# Mutating a minibinder against a MazG-like protein

The target was a MazG-like nucleotide pyrophosphohydrolase family protein from Alphaproteobacteria.

Target sequence: MREAAAEQVDQEILEEKAASLTRAGRRVETALKAIRAYDAGEQPDADRGELLDEAARAVWALLIQRELCGFRDEKRTIEQYDIPRDVMVRVGRI

Starting binder: MSEALRRLLDAFFRLIDSAEDRDEVVEAVVQAYLLLEEPAERGEDPEGIERTAERLRARARARLGADGPLPERVERRIRAVQAAVERERRRRR

The predicted pose of the binder on its target:
């Protein structure tokens, strides 16, 4: 295989990793925002348990994506997103 | 800083430049800064980390507003990387 073609494939893989990390982080932010809106009374039709489950799935997906990129920085991730304890206890159980 | 990390950061720079959605720009910047924090804490190439962090800050300002404060989610990460670099410089004195 020519080196230029191999580098193009590698660049495409890295671009997808960057996009995947970004989508995973946005999913976490969206899920946590929904919980905050529920707790503020702004989501009368929502089910808090379902919001917690979605947030836990989003956090799990983000942590997996970061580990696949070589990072084990769960504490920084929890701090960055202000992930509540009742979300964290659900991570990895669903 | 490893070559693999540099290449992933370059991919983040391209994403930041091309993203159409403000929230995507913010998140891509946050994720890129999080990638810098671990090598900064380990004292790996502090000058390179500072250069990369300044490039990220410049791109964030270009995409998110040149004259105002950056979103707090971004400022939090900028401060974390700066603090890690400063701690390493104090150790080396």
């Amino acid at each position: 295989m020519r080196e230029a073609a191999a580098e193009q494939v590698d660049q495409e893989i890295l671009e997808e990793k960057a996009a995947s990390l970004t989508r995973a982080g946005r999913r976490v932010e969206t899920a946590l925002k929904a919980i905050r809106a529920y707790d503020a009374g702004e989501q009368p039709d929502a089910d808090r348990g379902e919001l917690l489950d979605e947030a836990a799935r989003a956090v799990w997906a983000l942590l997996i994506q970061r580990e696949l990129c070589g990072f084990r920085d769960e504490k920084r991730t929890i701090e960055q997103y202000d992930i509540p304890r009742d979300v964290m206890v659900r991570v990895g159980r669903i | 800083m490893s070559e693999a990390l540099r290449r992933l950061l370059d991919a983040f720079f391209r994403l930041i430049d091309s993203a159409e959605d403000r929230d995507e720009v913010v998140e891509a910047v946050v994720q890129a800064y999080l990638l810098l924090e671990e090598p900064a804490e380990r004292g790996e190439d502090p000058e390179g980390i500072e250069r990369t962090a300044e490039r990220l800050r410049a791109r964030a300002r270009a995409r998110l507003g040149a004259d105002g404060p950056l979103p707090e989610r971004v400022e939090r990460r900028i401060r974390a990387v700066q603090a890690a670099v400063e701690r390493e410089r104090r150790r080396r004195r």

Binding was never measured, and every structure and outcome here is a computed prediction.

## Step 1

The binder mutations R14->K and L15->Q, in helix 1, left predicted binding about the same. Lysine kept the positive charge and the salt bridge to target E15. Glutamine gave up leucine's packing against target A18 but hydrogen-bonded to T22, possibly an even trade. The starting design remained the baseline.

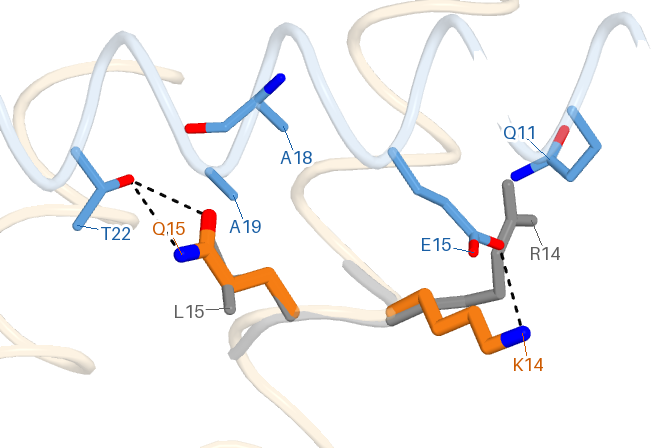
L15->Q and R14->K (old side chains gray, new orange) beside target E15, A18 and T22 (blue). Throughout, dashed lines are the polar contacts of just the one model drawn; the text counts only contacts that most of the models share.

## Step 2

L15->T and E41->D scored level with the baseline and were not kept. The shorter threonine only grazed target A18 and T22, suggesting that leucine's packing there was dispensable. In helix 2, aspartate preserved the salt bridge to target R76.

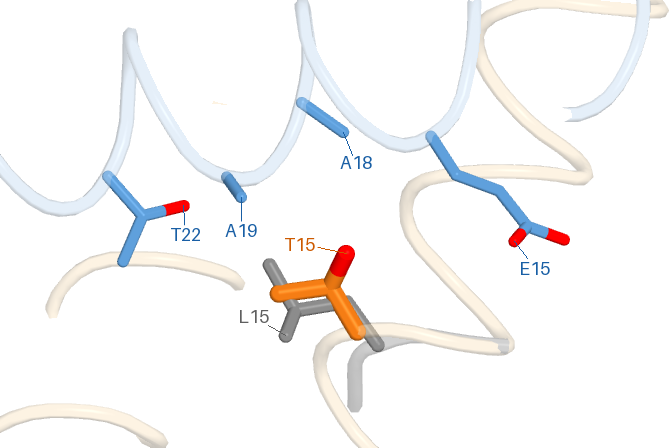
L15->T beside target E15, A18, A19 and T22.

## Step 3

A28->L and Q31->M, both in helix 2, were predicted to weaken binding and were discarded. Leucine added packing against target T22. Methionine still lay against target L21 but lacked the amide that had hydrogen-bonded to R66 and Y81. Losing those bonds is a plausible cause, although neither mutation was tried alone.

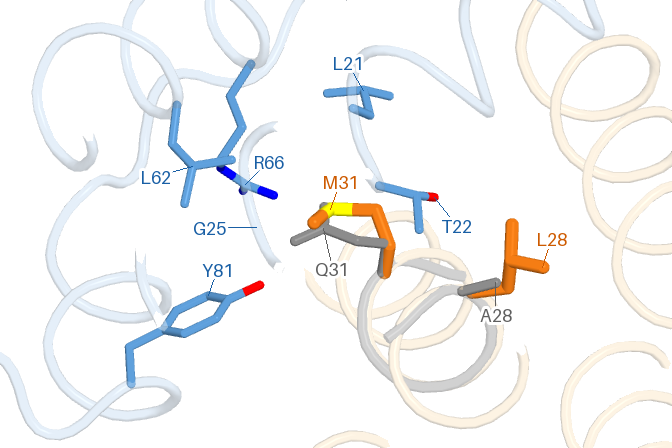
Q31->M and A28->L among target L21, T22, R66 and Y81.

## Step 4

D23->A and L34->F made little difference to the score, so the baseline stood. Binder position 23 hardly reached target R26 in either form. Farther along helix 2, phenylalanine exchanged leucine's contact with target Q80 for R66, R76 and T77, suggesting room for a larger hydrophobic group.

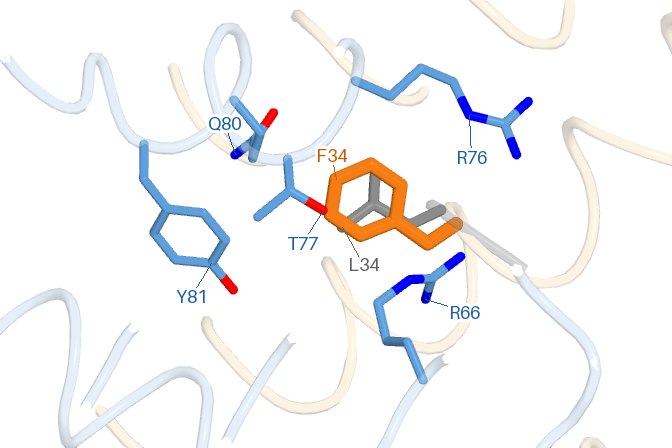
L34->F near target R66, R76, T77 and Q80.

## Step 5

E27->W and R76->Y were roughly neutral for predicted binding and were dropped. In helix 2, tryptophan rested against target R26 and E29, losing glutamate's hydrogen bond to Y81. In helix 4, tyrosine found no lasting partner, whereas arginine had formed salt bridges with target E79 and D82. A new bridge from binder D23 to target R26 may have partly compensated.

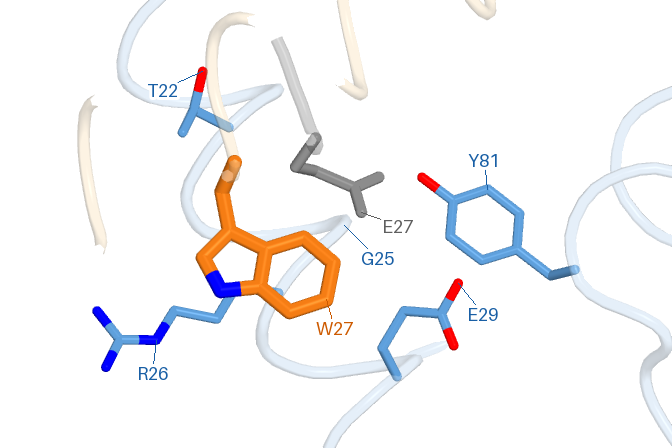
E27->W beside target R26, E29 and Y81.

## Step 6

A28->D with L34->V was inferior by the score and was rejected. Aspartate hydrogen-bonded to target T22 and valine stayed against target Q80, but binder L8 lost its packing with target L14, as did binder E24 with target R26. The added charge or valine's poorer helix-forming tendency may have shifted the fit.

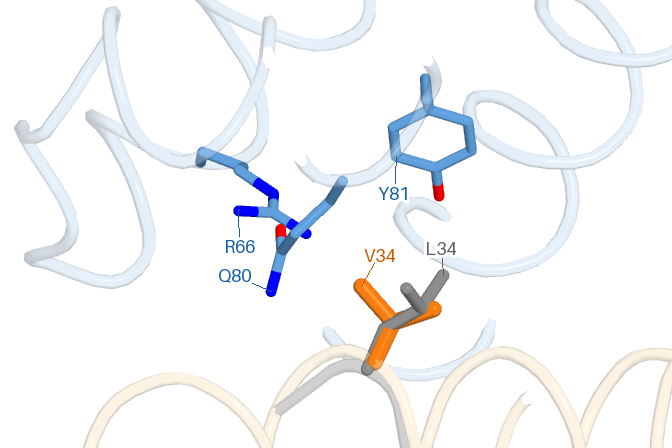
L34->V near target R66, Q80 and Y81, with the old binder overlaid on the new pose.

## Step 7

A19->L and E27->Q were predicted to strengthen binding, and this design became the baseline. Glutamine retained glutamate's packing and its hydrogen bond to target Y81 while adding one to target E29. An amide can donate a hydrogen bond to a carboxylate that another acid would repel. Binder L19, in a loop, had no persistent target contact, though its contribution cannot be excluded.

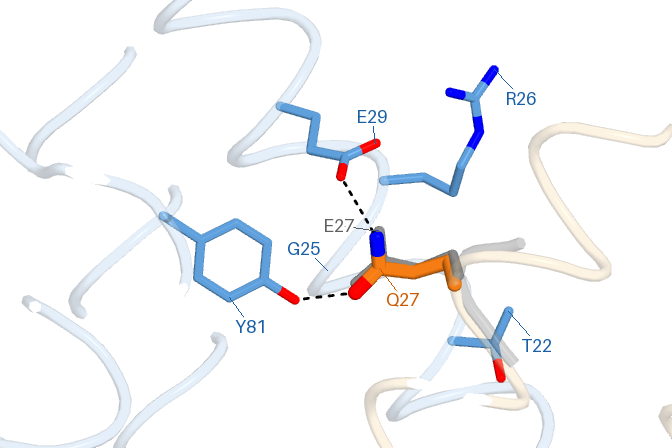
E27->Q among target G25, R26, E29 and Y81.

## Step 8

L35->A, E54->R and R77->A together were superior by the score, and all were carried forward. Binder A35 still touched target F71, which binder L8 now reached too, while position 54 in helix 3 stayed outside the interface. In helix 4, A77 lost arginine's salt bridge to target E79 but had a backbone hydrogen bond to Q80. Smaller side chains may have let helix 2 settle, since binder V30 and L34 gained packing with target Y81 and R66, respectively.

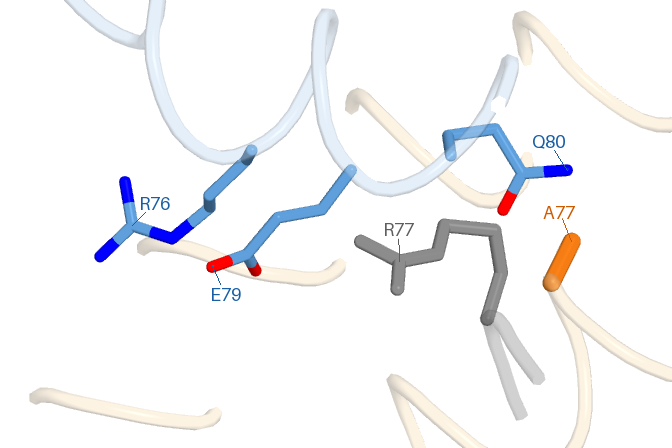
R77->A beside target R76, E79 and Q80.

## Step 9

R7->E, Q27->E and A77->R produced no clear change in predicted binding and were not adopted. Binder E7 scarcely reached target L14, E27 lost the hydrogen bond to target E29, and R77 packed against target Q80 again. Since two of these mutations were reversions, the tie cautions against crediting the earlier gains to Q27 or A77 alone.

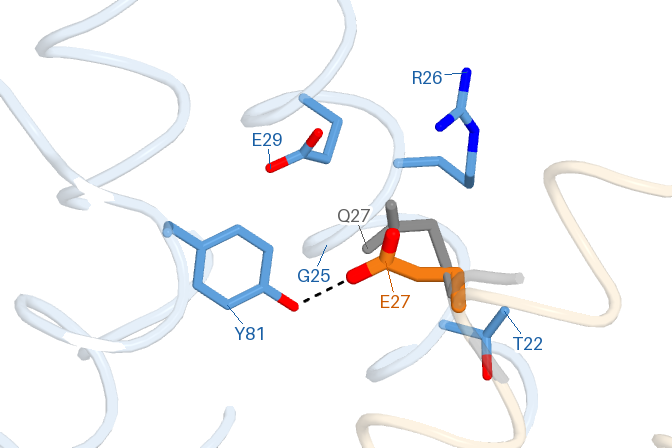
Q27->E near target T22, R26, E29 and Y81.

## Step 10

R7->K, L8->Y and Q27->P were predicted to weaken binding greatly and were discarded. Lysine barely met target L14. Tyrosine extended leucine's contacts to target K17 and C69, while nearby binder F12 lost target L21. Proline removed the hydrogen bonds to target E29 and Y81 and, lacking a backbone NH, probably disturbed helix 2. Crowding by tyrosine may also have contributed.

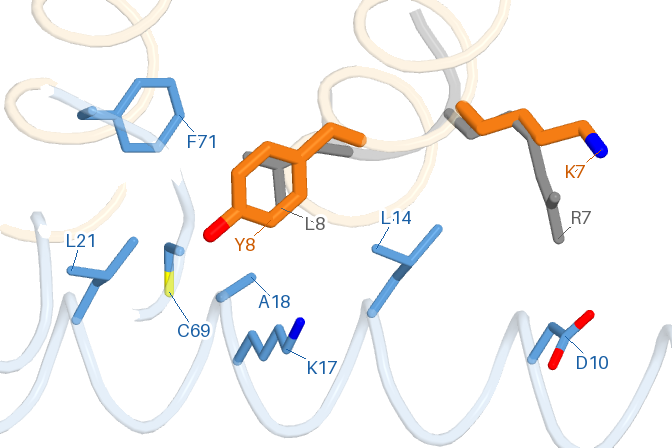
L8->Y and R7->K beside target L14, K17, C69 and F71.

## Step 11

R7->H and R76->Q tied with the baseline, which was retained. Histidine maintained the packing against target L14. Glutamine kept contact with target Q80 and hydrogen-bonded to the target backbone at E79 and Q80. Neither binder position appeared to require arginine.

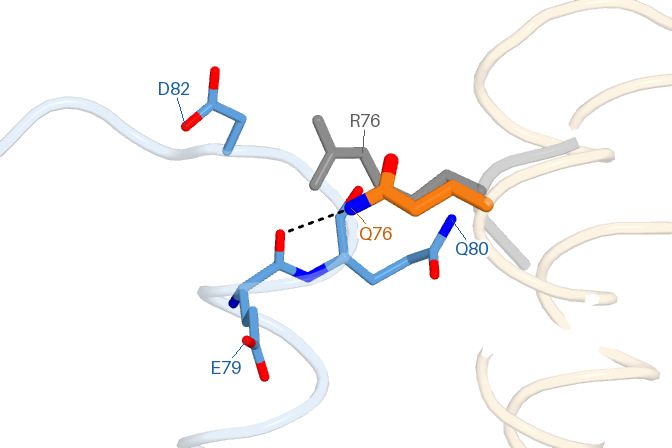
R76->Q near target E79, Q80 and D82.

## Step 12

A28->N and E38->Q left the score essentially unchanged and were set aside. Asparagine largely lost alanine's contact with target T22. Glutamine exchanged packing against target R76 for a hydrogen bond to the backbone of target R72, apparently an acceptable alternative.

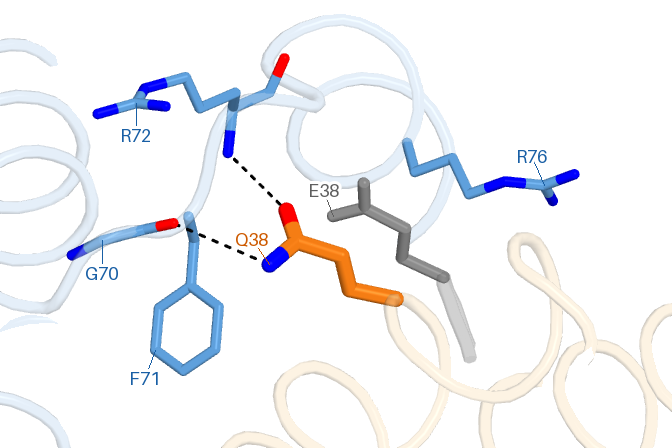
E38->Q beside target F71, R72 and R76.

## Step 13

With E24->D and E41->N, predicted binding held steady and the baseline stayed. The shorter acid lost packing against target R26 but preserved the salt bridge, so length seemed unimportant. Binder position 41 went from brushing target R76 to having no stable contact.

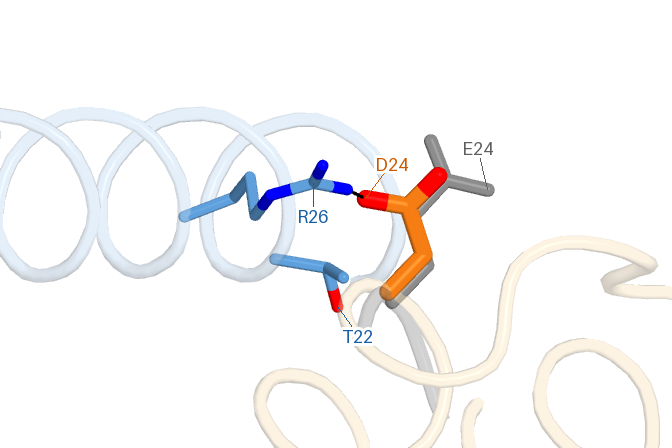
E24->D beside target T22 and R26.

## Step 14

L8->Q and R73->N were comparable to the baseline by the score and were not kept. Glutamine stayed against target L14 and bonded to its backbone, but lost F71. In helix 4, asparagine replaced the salt bridge to target E29 with a hydrogen bond. Removing a positive charge near target R36 may have offset the lost packing against Q80 and Y81.

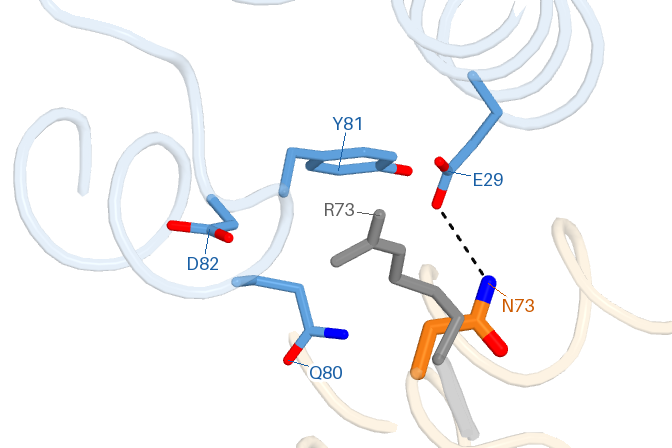
R73->N near target E29, Q80 and Y81.

## Step 15

R14->N, L15->V and E37->W had no appreciable effect on predicted binding and were dropped. Asparagine hydrogen-bonded to target E15 in place of a salt bridge, and valine touched E15 instead of target A18 and A19. Tryptophan lay against target R76 and E79, perhaps making up for the lost bridge to the former.

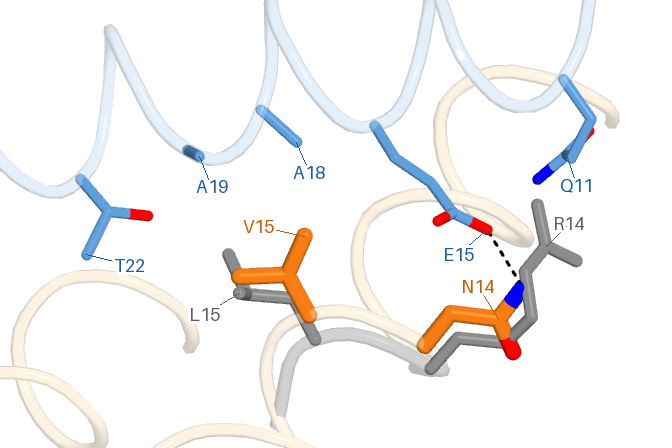
L15->V and R14->N beside target Q11, E15, A18 and A19.

## Step 16

L15->Y with E41->T was neither superior nor inferior by the score, leaving the baseline in place. Tyrosine covered target A18 and A19, as leucine had, and also reached T22. Threonine made no lasting contact. Extra bulk at binder position 15 seemed tolerated but unrewarded.

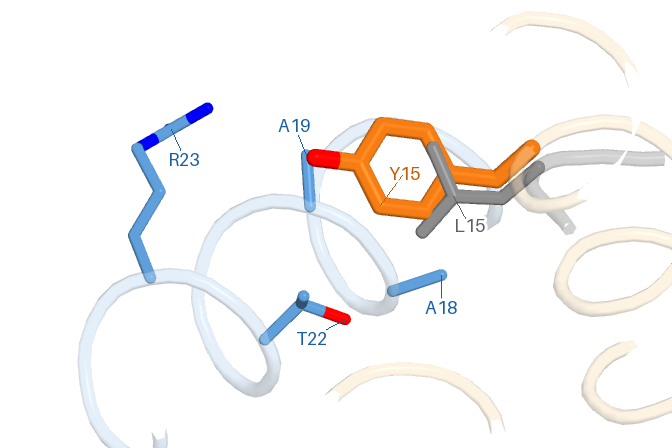
L15->Y near target A18, A19 and T22.

## Step 17

E41->Q and A77->P left predicted binding much as it was and were not adopted. Glutamine had no steady partner, and proline packed against target Q80 in place of alanine's backbone hydrogen bond. Helix 4 apparently accommodated proline at this position.

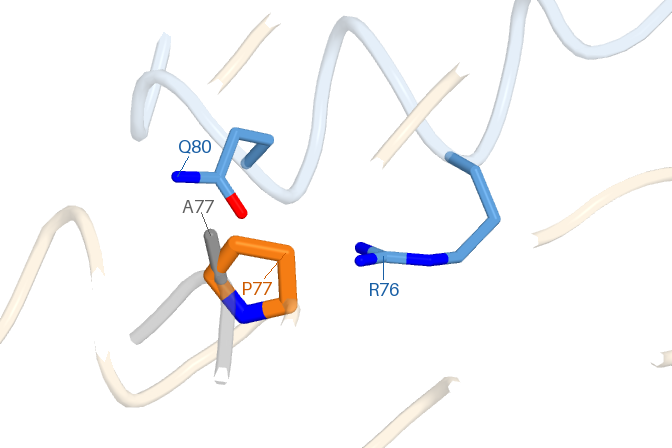
A77->P beside target R76 and Q80.

## Step 18

E24->W, E41->Q and R73->M scored on a par with the baseline and did not replace it. Tryptophan spread over target T22, R23 and R26, while the salt bridges from binder positions 21 and 24 to R26 disappeared. Methionine packed against target E29 and Y81 without arginine's charge, and glutamine again lacked a partner. Packing may have substituted for charge pairing.

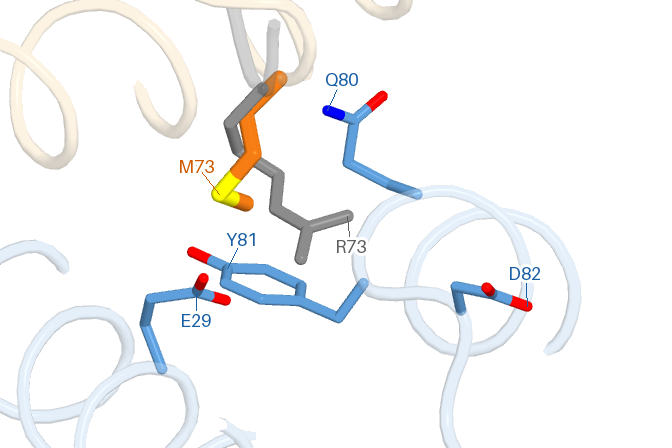
R73->M among target E29, Q80 and Y81.

## The final design and what the target favored

The best design came from step 8 and was predicted to bind more strongly than the start, with a confidently modelled interface. It carried A19->L, E27->Q, L35->A, E54->R and R77->A.

Final binder: MSEALRRLLDAFFRLIDSLEDRDEVVQAVVQAYLALEEPAERGEDPEGIERTARRLRARARARLGADGPLPERVERAIRAVQAAVERERRRRR

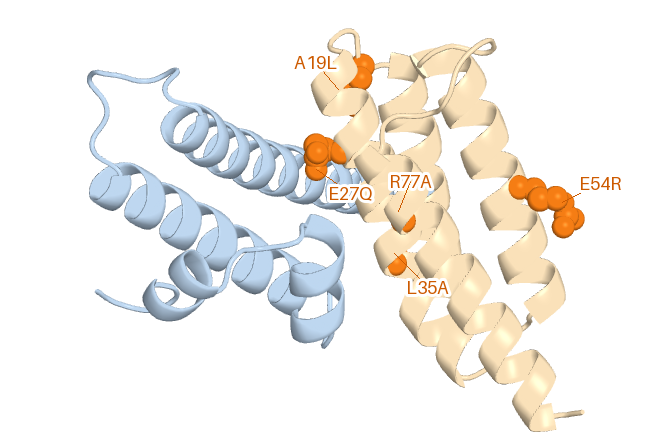
The final complex, with the target pale blue, the binder pale orange and mutated side chains as orange spheres.

The predictions favored a hydrophobic face on binder helix 1, with L8, A11 and F12 covering target L14, A18, L21 and F71, although A11 and F12 were never varied. On helix 2, they favored amides at 27 and 31, hydrogen-bonding to target E29, R66 and Y81, though glutamate also served at 27. Around these sat hydrophobic V30 and a large nonpolar residue at 34. Alanine sufficed at 35 and 77.

At the edges, binder acids faced target R26 and R76, and binder arginines faced target E15 and E29. Individual salt bridges were replaceable, and binder positions 15, 41 and 73 accepted varied side chains.

The predictions argued most strongly against proline at binder position 27 combined with tyrosine at 8 and lysine at 7. They also disfavored methionine at 31 with leucine at 28, and valine at 34 with aspartate at 28. Each warning applies to the combination, since no mutation was tested alone.